# A helical minibinder against Legionella EngB

The starting design is an 88-residue minibinder that lies across a mostly helical surface of EngB, a probable GTP-binding protein from Legionella pneumophila. All complexes here are computer models, and the outcomes drawn from them are predictions, not measurements.

Target sequence: MPINLYSKAVFLKSAARVNQLPEDSGYEVAFAGRSNAGKSSALNCLTNNKNLARTSKTPGRTQLINLFSLDEQRRLVDLPGYGYAKVAMEVKLEWQKNLAHYLEARQCLRGLILLMDVRHPLKDLDQILVNWALHRELPVHILLTKADKLSRSEVKNAVLKVRQYYELAEHLVSVQAFSSVKKDGVEELISLLDRWYEWN

Starting design: SRVKRLMYRAGYLAAAFRIALTEGSWGGKDKDEILREVKETFDDLLDDPDFTDEQARLFLRGMAPFKDELPDLLEDFGRRLRRRERRR

Here is the predicted structure of the unmutated complex.
Amino acid sequence: MPINLYSKAVFLKSAARVNQLPEDSGYEVAFAGRSNAGKSSALNCLTNNKNLARTSKTPGRTQLINLFSLDEQRRLVDLPGYGYAKVAMEVKLEWQKNLAHYLEARQCLRGLILLMDVRHPLKDLDQILVNWALHRELPVHILLTKADKLSRSEVKNAVLKVRQYYELAEHLVSVQAFSSVKKDGVEELISLLDRWYEWN
Amino acid sequence: SRVKRLMYRAGYLAAAFRIALTEGSWGGKDKDEILREVKETFDDLLDDPDFTDEQARLFLRGMAPFKDELPDLLEDFGRRLRRRERRR
Repeated sequence: MPINLYSKAVFLKSAARVNQLPEDSGYEVAFAGRSNAGKSSALNCLTNNKNLARTSKTPGRTQLINLFSLDEQRRLVDLPGYGYAKVAMEVKLEWQKNLAHYLEARQCLRGLILLMDVRHPLKDLDQILVNWALHRELPVHILLTKADKLSRSEVKNAVLKVRQYYELAEHLVSVQAFSSVKKDGVEELISLLDRWYEWN
Repeated sequence: SRVKRLMYRAGYLAAAFRIALTEGSWGGKDKDEILREVKETFDDLLDDPDFTDEQARLFLRGMAPFKDELPDLLEDFGRRLRRRERRR
């Protein structure tokens, strides 16, 4: 069983723009996904801290990048969720611009955790984020969330299908199932994060 | 590899073009400049001797989300791919 170093996460700051981020050094891993993909639940599950997601949420119009310190050199980055039904194209484009700017500018970023609902993976905005990450050769780990909503065989088939979709990028893209309700897949996620953060 | 770099670049440019169609520009380039770079990247892929027919089919599948933005270029790419396959 890997040691869970992510329970150390504490809120550091929020940023509306890249120029408000802390010094671009050390190690960052970013979490992204559609607003209904279960990112808050996954982060709470990973960190074993229900208050973490609550402290990162800001009601209102502004979409913020929320940073959490793991240690002096390592940060967990919670990117703003992006749209789904009833979201205007202007709002979707604003999310794409904000996320693209972060992905382009942030050199200490070591990987992207991209959450997709296992029942509805590979939405257009999901694929756009993968394309931006691959352009700079940034590793992407796809969490197919809410796996408890499907049978085990349906989950296995969904994982294989998404892996095959990205087979030309298999050296950068990895895929797993995840359920915050059942706490399935947490150890696999921790193992991947341990490698990306290069813990001693 | 050069082929993988070009494929990733094409995906990046296609996403940028989608933004530029509504916003007029992205990253300091207007939509016409971005479209030109997409075409150049497609040409570079098809001309690369290491770009296999299997990679090309998988590339076209991955470009499907952009068929409304790039219909003519994707159709032309598909025609050129079929022509290339007949020569093999």

The binder's first helix runs along target Leu93, Ile128, Trp132 and His135, while its third helix meets target Tyr165, Glu167 and Leu168. Binder loops add contacts around target Ala100 and Asp124. Each design is made from, and compared with, the best so far, called the reference.

## Tyr8 to Phe, Tyr12 to Glu, Arg18 to Lys

In the binder's first helix, Tyr8 rests on target Leu134 and Ala169, and Arg18 on target Ile128. Tyr12 hydrogen-bonds to target Glu104 and lies against Trp132 and His135. Changing all three ranks lower, with no reliable placement of the binder. Putting a carboxylate near target Glu104 may contribute.

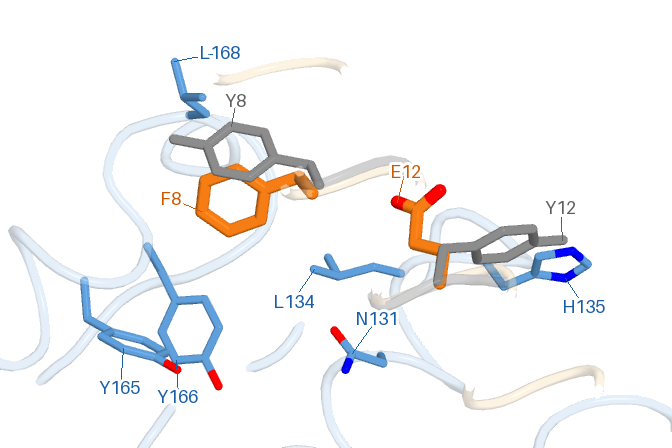
Tyr8 to Phe and Tyr12 to Glu, with the old binder overlaid on the new pose, old side chains gray, new ones orange, and target residues including Leu134 and His135 blue. Here and below, any dashes link polar atoms that lie close in one sampled model; the text follows the consensus of the predictions, so the two can differ.

## Tyr12 to Leu, Ile19 to Gln, Pro65 to Gln

Besides Tyr12, this design replaces Ile19, which grazes target Gln96, Lys97 and Trp132, and the loop residue Pro65, which sits against target Asp124. It scores far below the reference. The pose is uncertain, and no single change can be blamed.

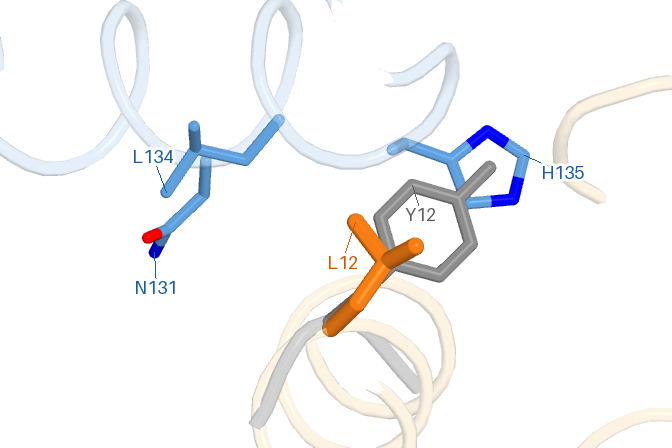
Tyr12 to Leu near target Asn131, Leu134 and His135, with the old binder overlaid on the new pose.

## Lys4 to Arg, Tyr12 to Arg, Ile19 to His

Lys4, early in the first helix, lightly touches target Leu168 and His171. Changing it along with Tyr12 and Ile19 is expected to hurt greatly, and no dependable pose emerges. Arginine could in principle pair with target Glu104, but complementary charge does not appear sufficient in this combination.

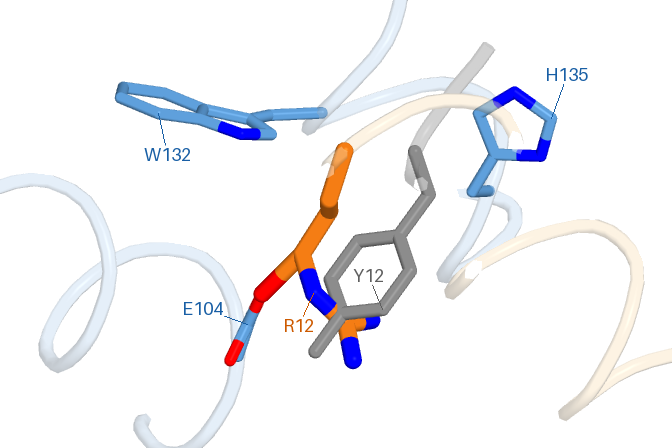
Tyr12 to Arg beside target Glu104, Trp132 and His135.

## Gly11 to Ser, Arg18 to Thr, Pro65 to Lys

Gly11, in the first helix, just reaches target Asn131, while Arg18 and Pro65 meet target Ile128 and Asp124. The design ranks lower. Its placement is too uncertain to tell whether the lysine finds the nearby aspartate.

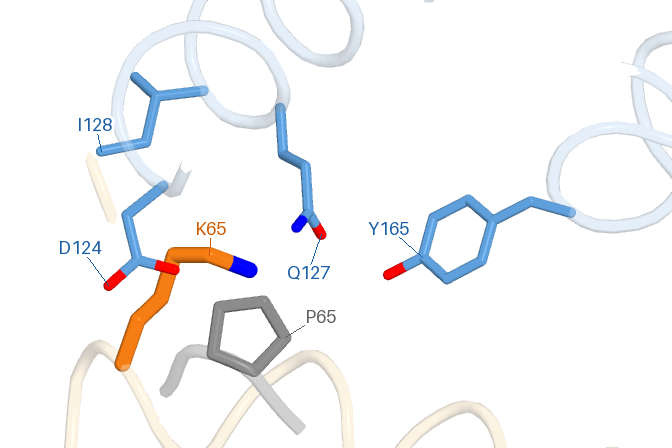
Pro65 to Lys among target Asp124, Gln127, Ile128 and Tyr165.

## Arg18 to Gln

Arg18, lying against target Ile128, becomes a shorter, neutral glutamine. The design ranks about level, so the starting design remains the reference. The pose is unresolved, but the tie suggests that a positive charge here matters little.

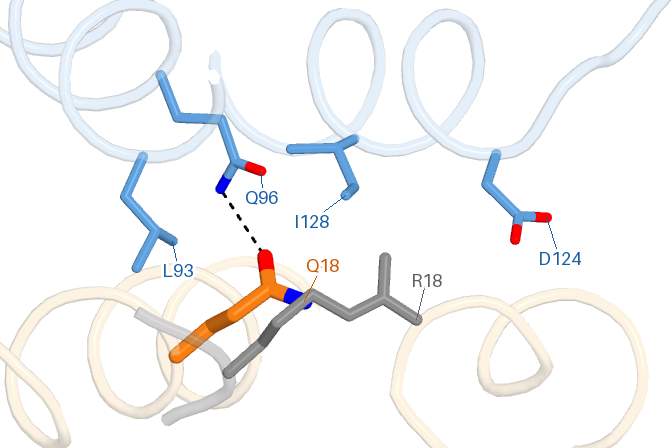
Arg18 to Gln with target Leu93, Gln96, Asp124 and Ile128.

## Tyr8 to Phe, Trp26 to Tyr, Pro65 to Ile

Tyr8 loses its hydroxyl beside target Leu134 and Ala169. Two binder loop residues also change: Trp26, which covers target Lys97, Ala100 and Trp132, and Pro65, next to target Asp124. This design ranks far higher and becomes the reference, carrying all three changes forward.

Phe8 keeps the old contacts and adds target His171, while Tyr26 only skims target Ala100 and Glu104. Ile65 reaches target Gln127 as well as Asp124. Elsewhere, binder Glu23 meets target Leu93, and binder Arg61 hydrogen-bonds to the backbone of target Tyr165. Better nonpolar packing is a plausible cause, though this design alone cannot divide the credit.

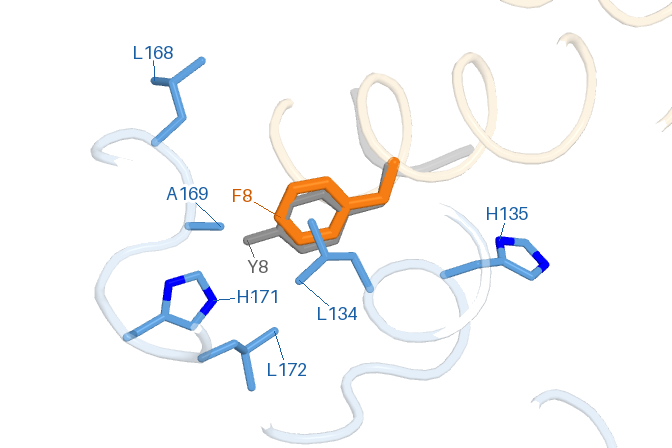
Tyr8 to Phe among target Leu134, Ala169, His171 and their neighbours.

## Ile65 to Pro

Ile65, against target Asp124 and Gln127, returns to proline. The result scores far below the reference. Proline touches the same residues, but binder Phe8, Arg18 and Ile19 lose contact with target His171, Ile128 and Lys97 respectively, while contacts form at target Gln96 and Tyr165. Ile65 therefore matters in its own right, perhaps because proline constrains the loop and alters how the whole binder sits.

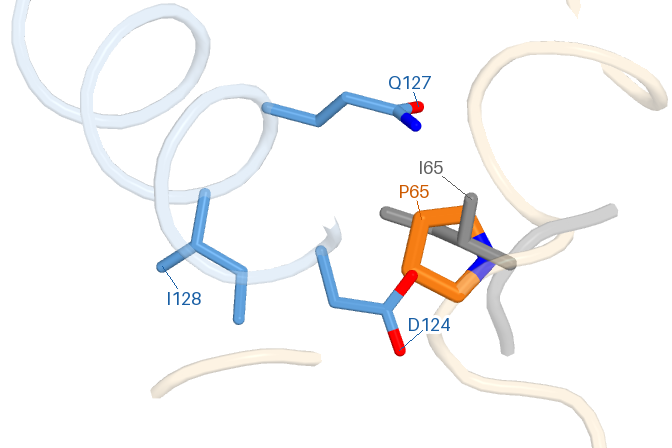
Ile65 to Pro beside target Asp124, Gln127 and Ile128.

## Lys4 to Leu, Arg18 to Gln, Gly62 to Met

In the reference, Lys4 hydrogen-bonds to the backbone of target Leu168, Arg18 leans on target Ile128, and Gly62 in the third helix grazes target Gln127 and Tyr165. Replacing them leaves the ranking about the same, and none is kept.

Leu4 lies against target Leu168, Gln18 hydrogen-bonds to target Gln96, and Met62 makes only glancing contact. Gains elsewhere at target Gln96 and His101 may offset losses at Leu168 and Tyr165.

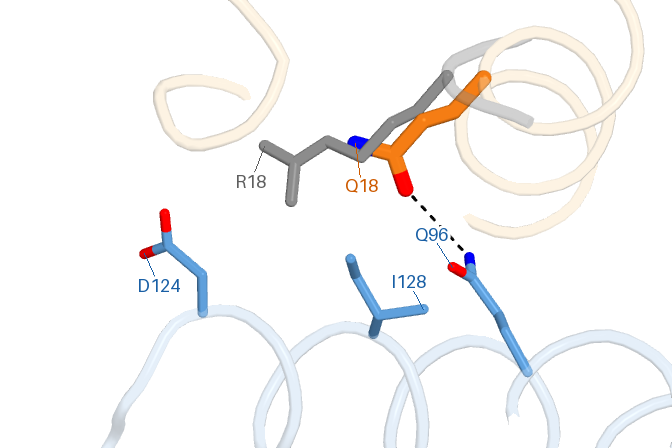
Arg18 to Gln with target Gln96, Asp124 and Ile128.

## Phe59 to Ile

Phe59, in the third helix, scarcely reaches target Leu168. Isoleucine here is expected to hurt greatly. It has no lasting target contact, and despite some gains elsewhere, binder Ile19 loses its packing against target Lys97, as do binder Thr22 and Glu23 against target Leu93. The phenylalanine may support the binder's own fold, holding the first helix in position.

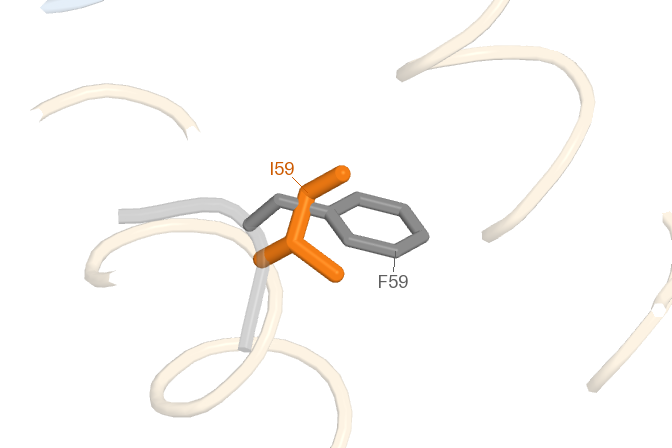
Phe59 to Ile, with no target residue near enough to draw.

## Lys4 to Leu

Lys4 alone changes, giving up its hydrogen bond to the backbone of target Leu168. The design ties approximately with the reference, which stays. Leu4 packs against that same residue, while binder Phe8 and Glu23 slip from target His171 and Leu93. The hydrogen bond appears dispensable.

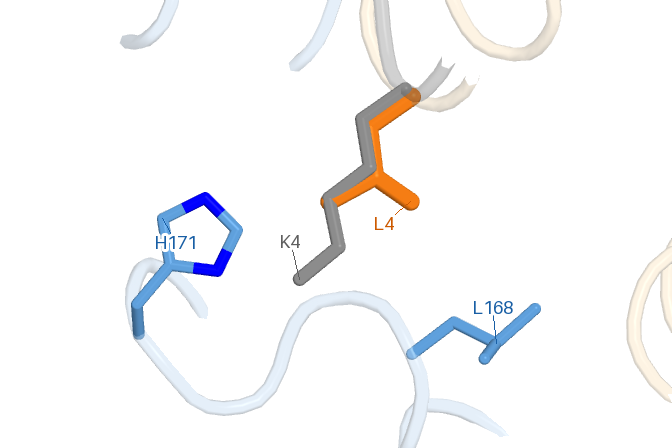
Lys4 to Leu beside target Leu168 and His171.

## Tyr12 to Thr

Tyr12, spanning target Glu104, Trp132 and His135, becomes threonine. This single change ranks far lower and leaves no trustworthy pose. Threonine has a hydroxyl but probably cannot carry it as far as the glutamate, and it offers no ring to the target's aromatic side chains.

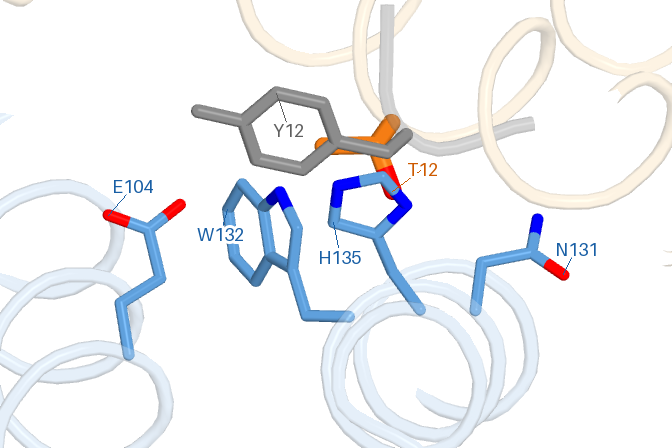
Tyr12 to Thr with target Glu104, Asn131, Trp132 and His135.

## Arg5 to His, Arg18 to Lys, Ile65 to Pro

Arg5, in the first helix, forms a salt bridge with target Glu137. Arg18 touches target Ile128, and Ile65 touches target Asp124 and Gln127. The design scores far below the reference, with its placement in doubt. Proline at 65 could explain this alone, so little is learned about the other changes.

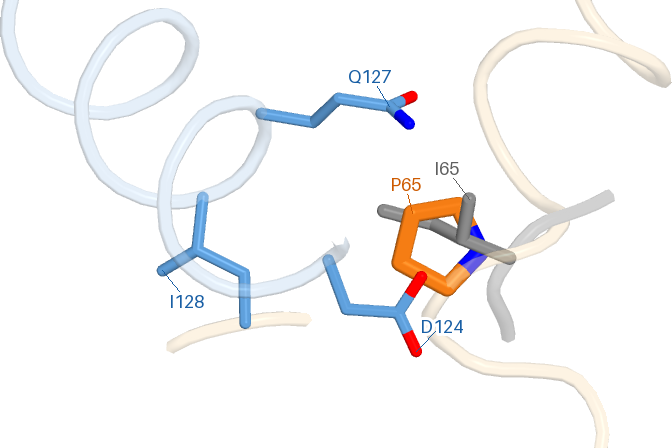
Ile65 to Pro near target Asp124, Gln127 and Ile128.

## Arg18 to Lys, Asp30 to Thr, Ile65 to Pro

The same changes at Arg18 and Ile65 now accompany one at Asp30, a binder loop residue with no persistent target contact. The combination ranks far lower and cannot be placed reliably. Proline is again the likeliest cause.

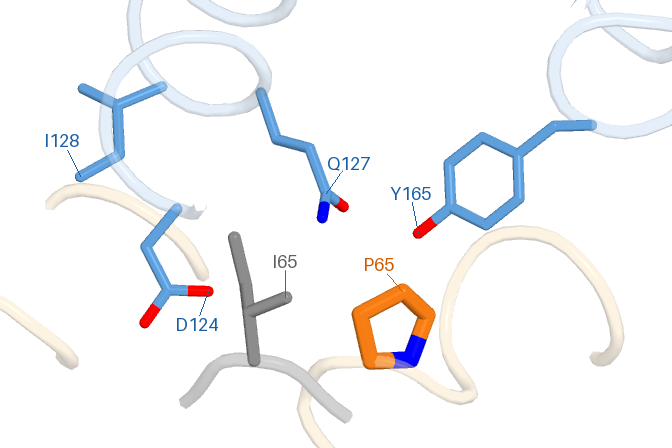
Ile65 to Pro with target Asp124, Gln127, Ile128 and Tyr165.

## Gln55 to Lys

Gln55, in the third helix, rests on target Leu168. Lysine is expected to make little difference and is not kept. It only brushes that leucine, and binder Glu23 loses touch with target Leu93, suggesting that neither contact is critical.

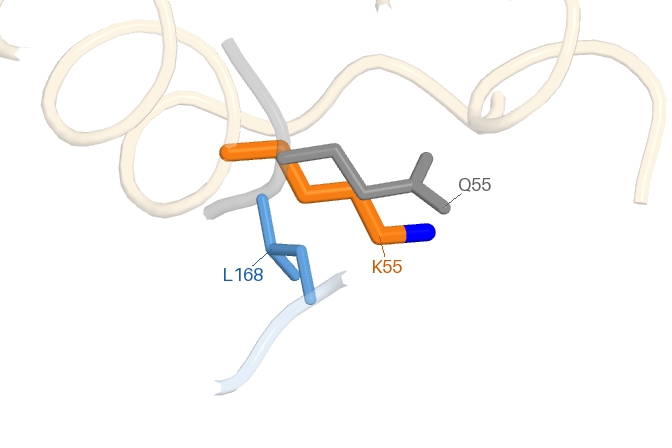
Gln55 to Lys beside target Leu168.

## Tyr12 to Asn

A small amide replaces the ring that meets target Glu104, Trp132 and His135. The design scores far below the reference and has no well-defined pose. As with threonine, hydrogen-bonding ability seems a poor substitute for tyrosine's reach and aromatic surface.

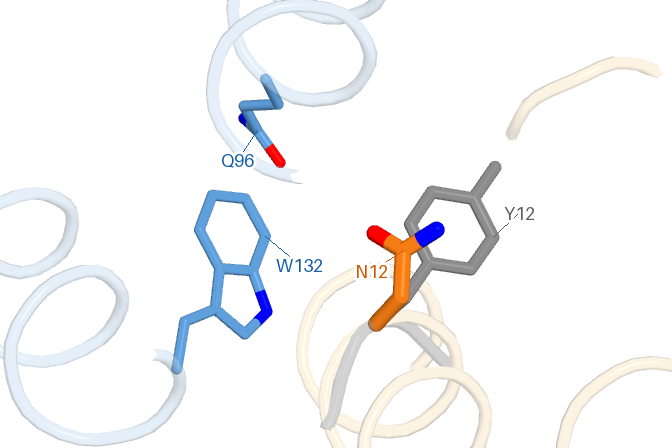
Tyr12 to Asn near target Gln96 and Trp132, with the old binder overlaid on the new pose.

## Gly27 to Arg

Gly27 lies in the loop after the first helix and makes no consistent target contact. With arginine here, the design ranks higher and becomes the reference. Arg27 forms a salt bridge with target Glu104, also the partner of binder Tyr12. The long, positive side chain probably helps by adding an attraction without displacing existing contacts.

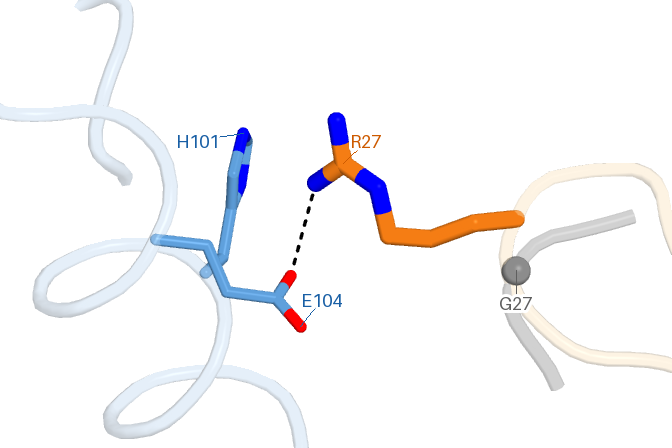
Gly27 to Arg with target His101 and Glu104.

## Glu54 to Arg

Glu54, in the third helix, sits close to another negative side chain, target Glu167. Reversing its charge is expected to help, and Arg54 joins Arg27 in the new reference. The arginine forms a salt bridge with that target glutamate, so the gain likely comes from turning repulsion into attraction.

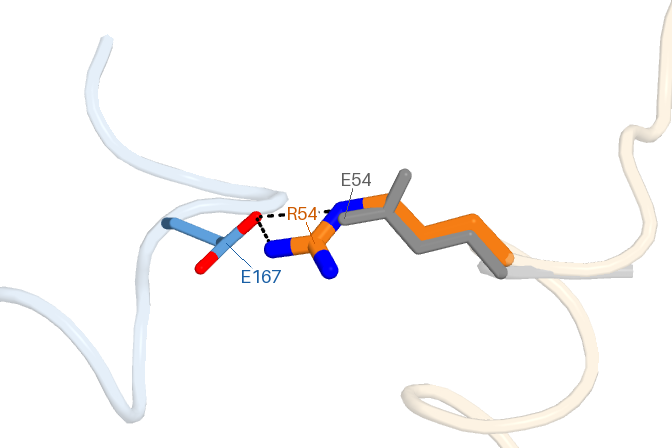
Glu54 to Arg beside target Glu167.

## Ile65 to Pro, alongside Arg27 and Arg54

With both arginines present, proline again replaces Ile65 at target Asp124 and Gln127. The design ranks far lower. Pro65 meets target Asp124 and Ile128, while binder Phe8, Tyr12 and Arg18 lose their packing against target His171, Trp132 and Ile128 respectively. Neither the arginines nor fresh contacts from binder Lys4 and Ile19 compensate, which fits the idea that this loop influences how the first helix sits.

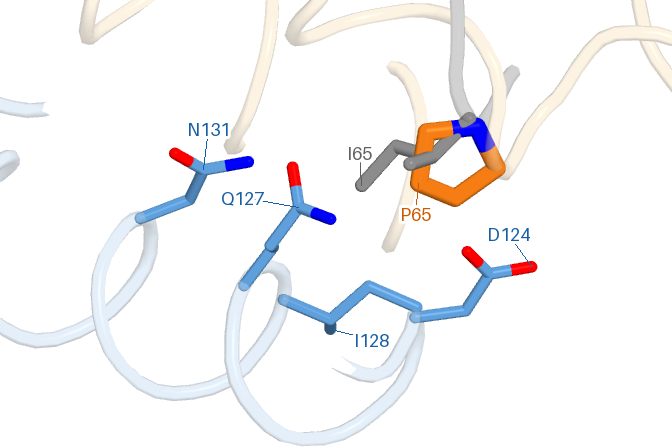
Ile65 to Pro among target Asp124, Gln127, Ile128 and Asn131.

## Gly11 to Leu, Phe66 to Tyr, Glu85 to Arg

Gly11 skims target Asn131, the loop residue Phe66 lies on target Ile128, and Glu85 in the fourth helix has no stable target contact. Together, the changes are expected to hurt greatly, and the reference stands.

Leu11 presses against target Asn131, and Tyr66 hydrogen-bonds to it while retaining the old ring's contact. Binder Lys4 gains a hydrogen bond to the backbone of target Leu168, but binder Arg18 leaves target Ile128. These contacts do not explain the drop, though crowding around the asparagine is possible.

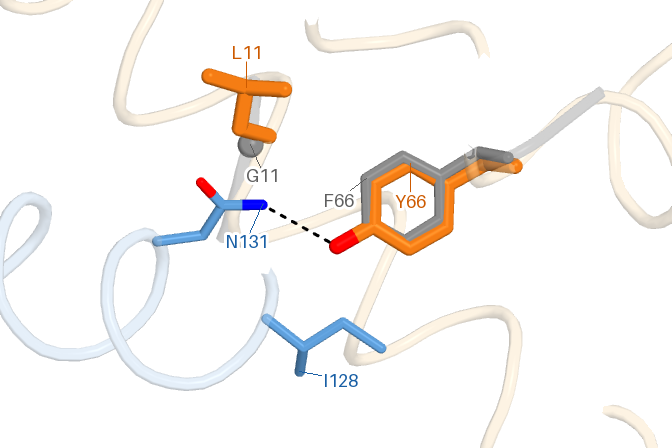
Phe66 to Tyr and Gly11 to Leu beside target Ile128 and Asn131.

## The final design

The best design combines Tyr8 to Phe, Trp26 to Tyr, Gly27 to Arg, Glu54 to Arg and Pro65 to Ile. It ranks far higher than the start, and its interface is predicted with confidence.

Final sequence: SRVKRLMFRAGYLAAAFRIALTEGSYRGKDKDEILREVKETFDDLLDDPDFTDRQARLFLRGMAIFKDELPDLLEDFGRRLRRRERRR

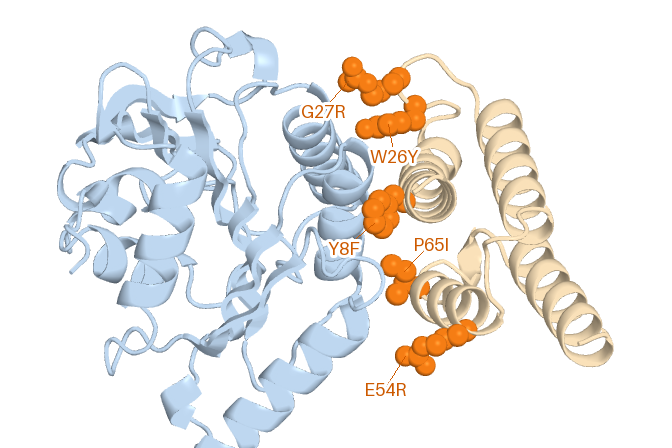
The final complex, with the target pale blue, the binder pale orange, and side chains that differ from the start as orange spheres.

## What EngB wants from a binder

The predictions favor tyrosine at binder position 12, with its ring against target Trp132 and His135 and a hydrogen bond to Glu104. They also strongly favor isoleucine over proline at binder position 65, beside target Asp124 and Gln127. Arginines at binder positions 27 and 54 each help, pairing with target Glu104 and Glu167.

Nonpolar packing fills out the modelled interface: binder Phe8 on target Leu134, Ala169 and His171, binder Met7 and Leu58 on target Leu168, binder Ala15 and Ile19 on target Trp132, and binder Phe66 on target Ile128. Binder Glu23 pairs with target Lys97, and binder Tyr26 hydrogen-bonds to target Glu104. None of these binder positions is tested alone.

Binder positions 4, 18 and 55 tolerate the single changes tried. The predictions argue against short polar residues at 12, proline at 65 and isoleucine in place of Phe59, even though that ring hardly meets the target. Enlarging positions 11 and 66 together also deserves caution, since extra contacts need not mean stronger predicted binding.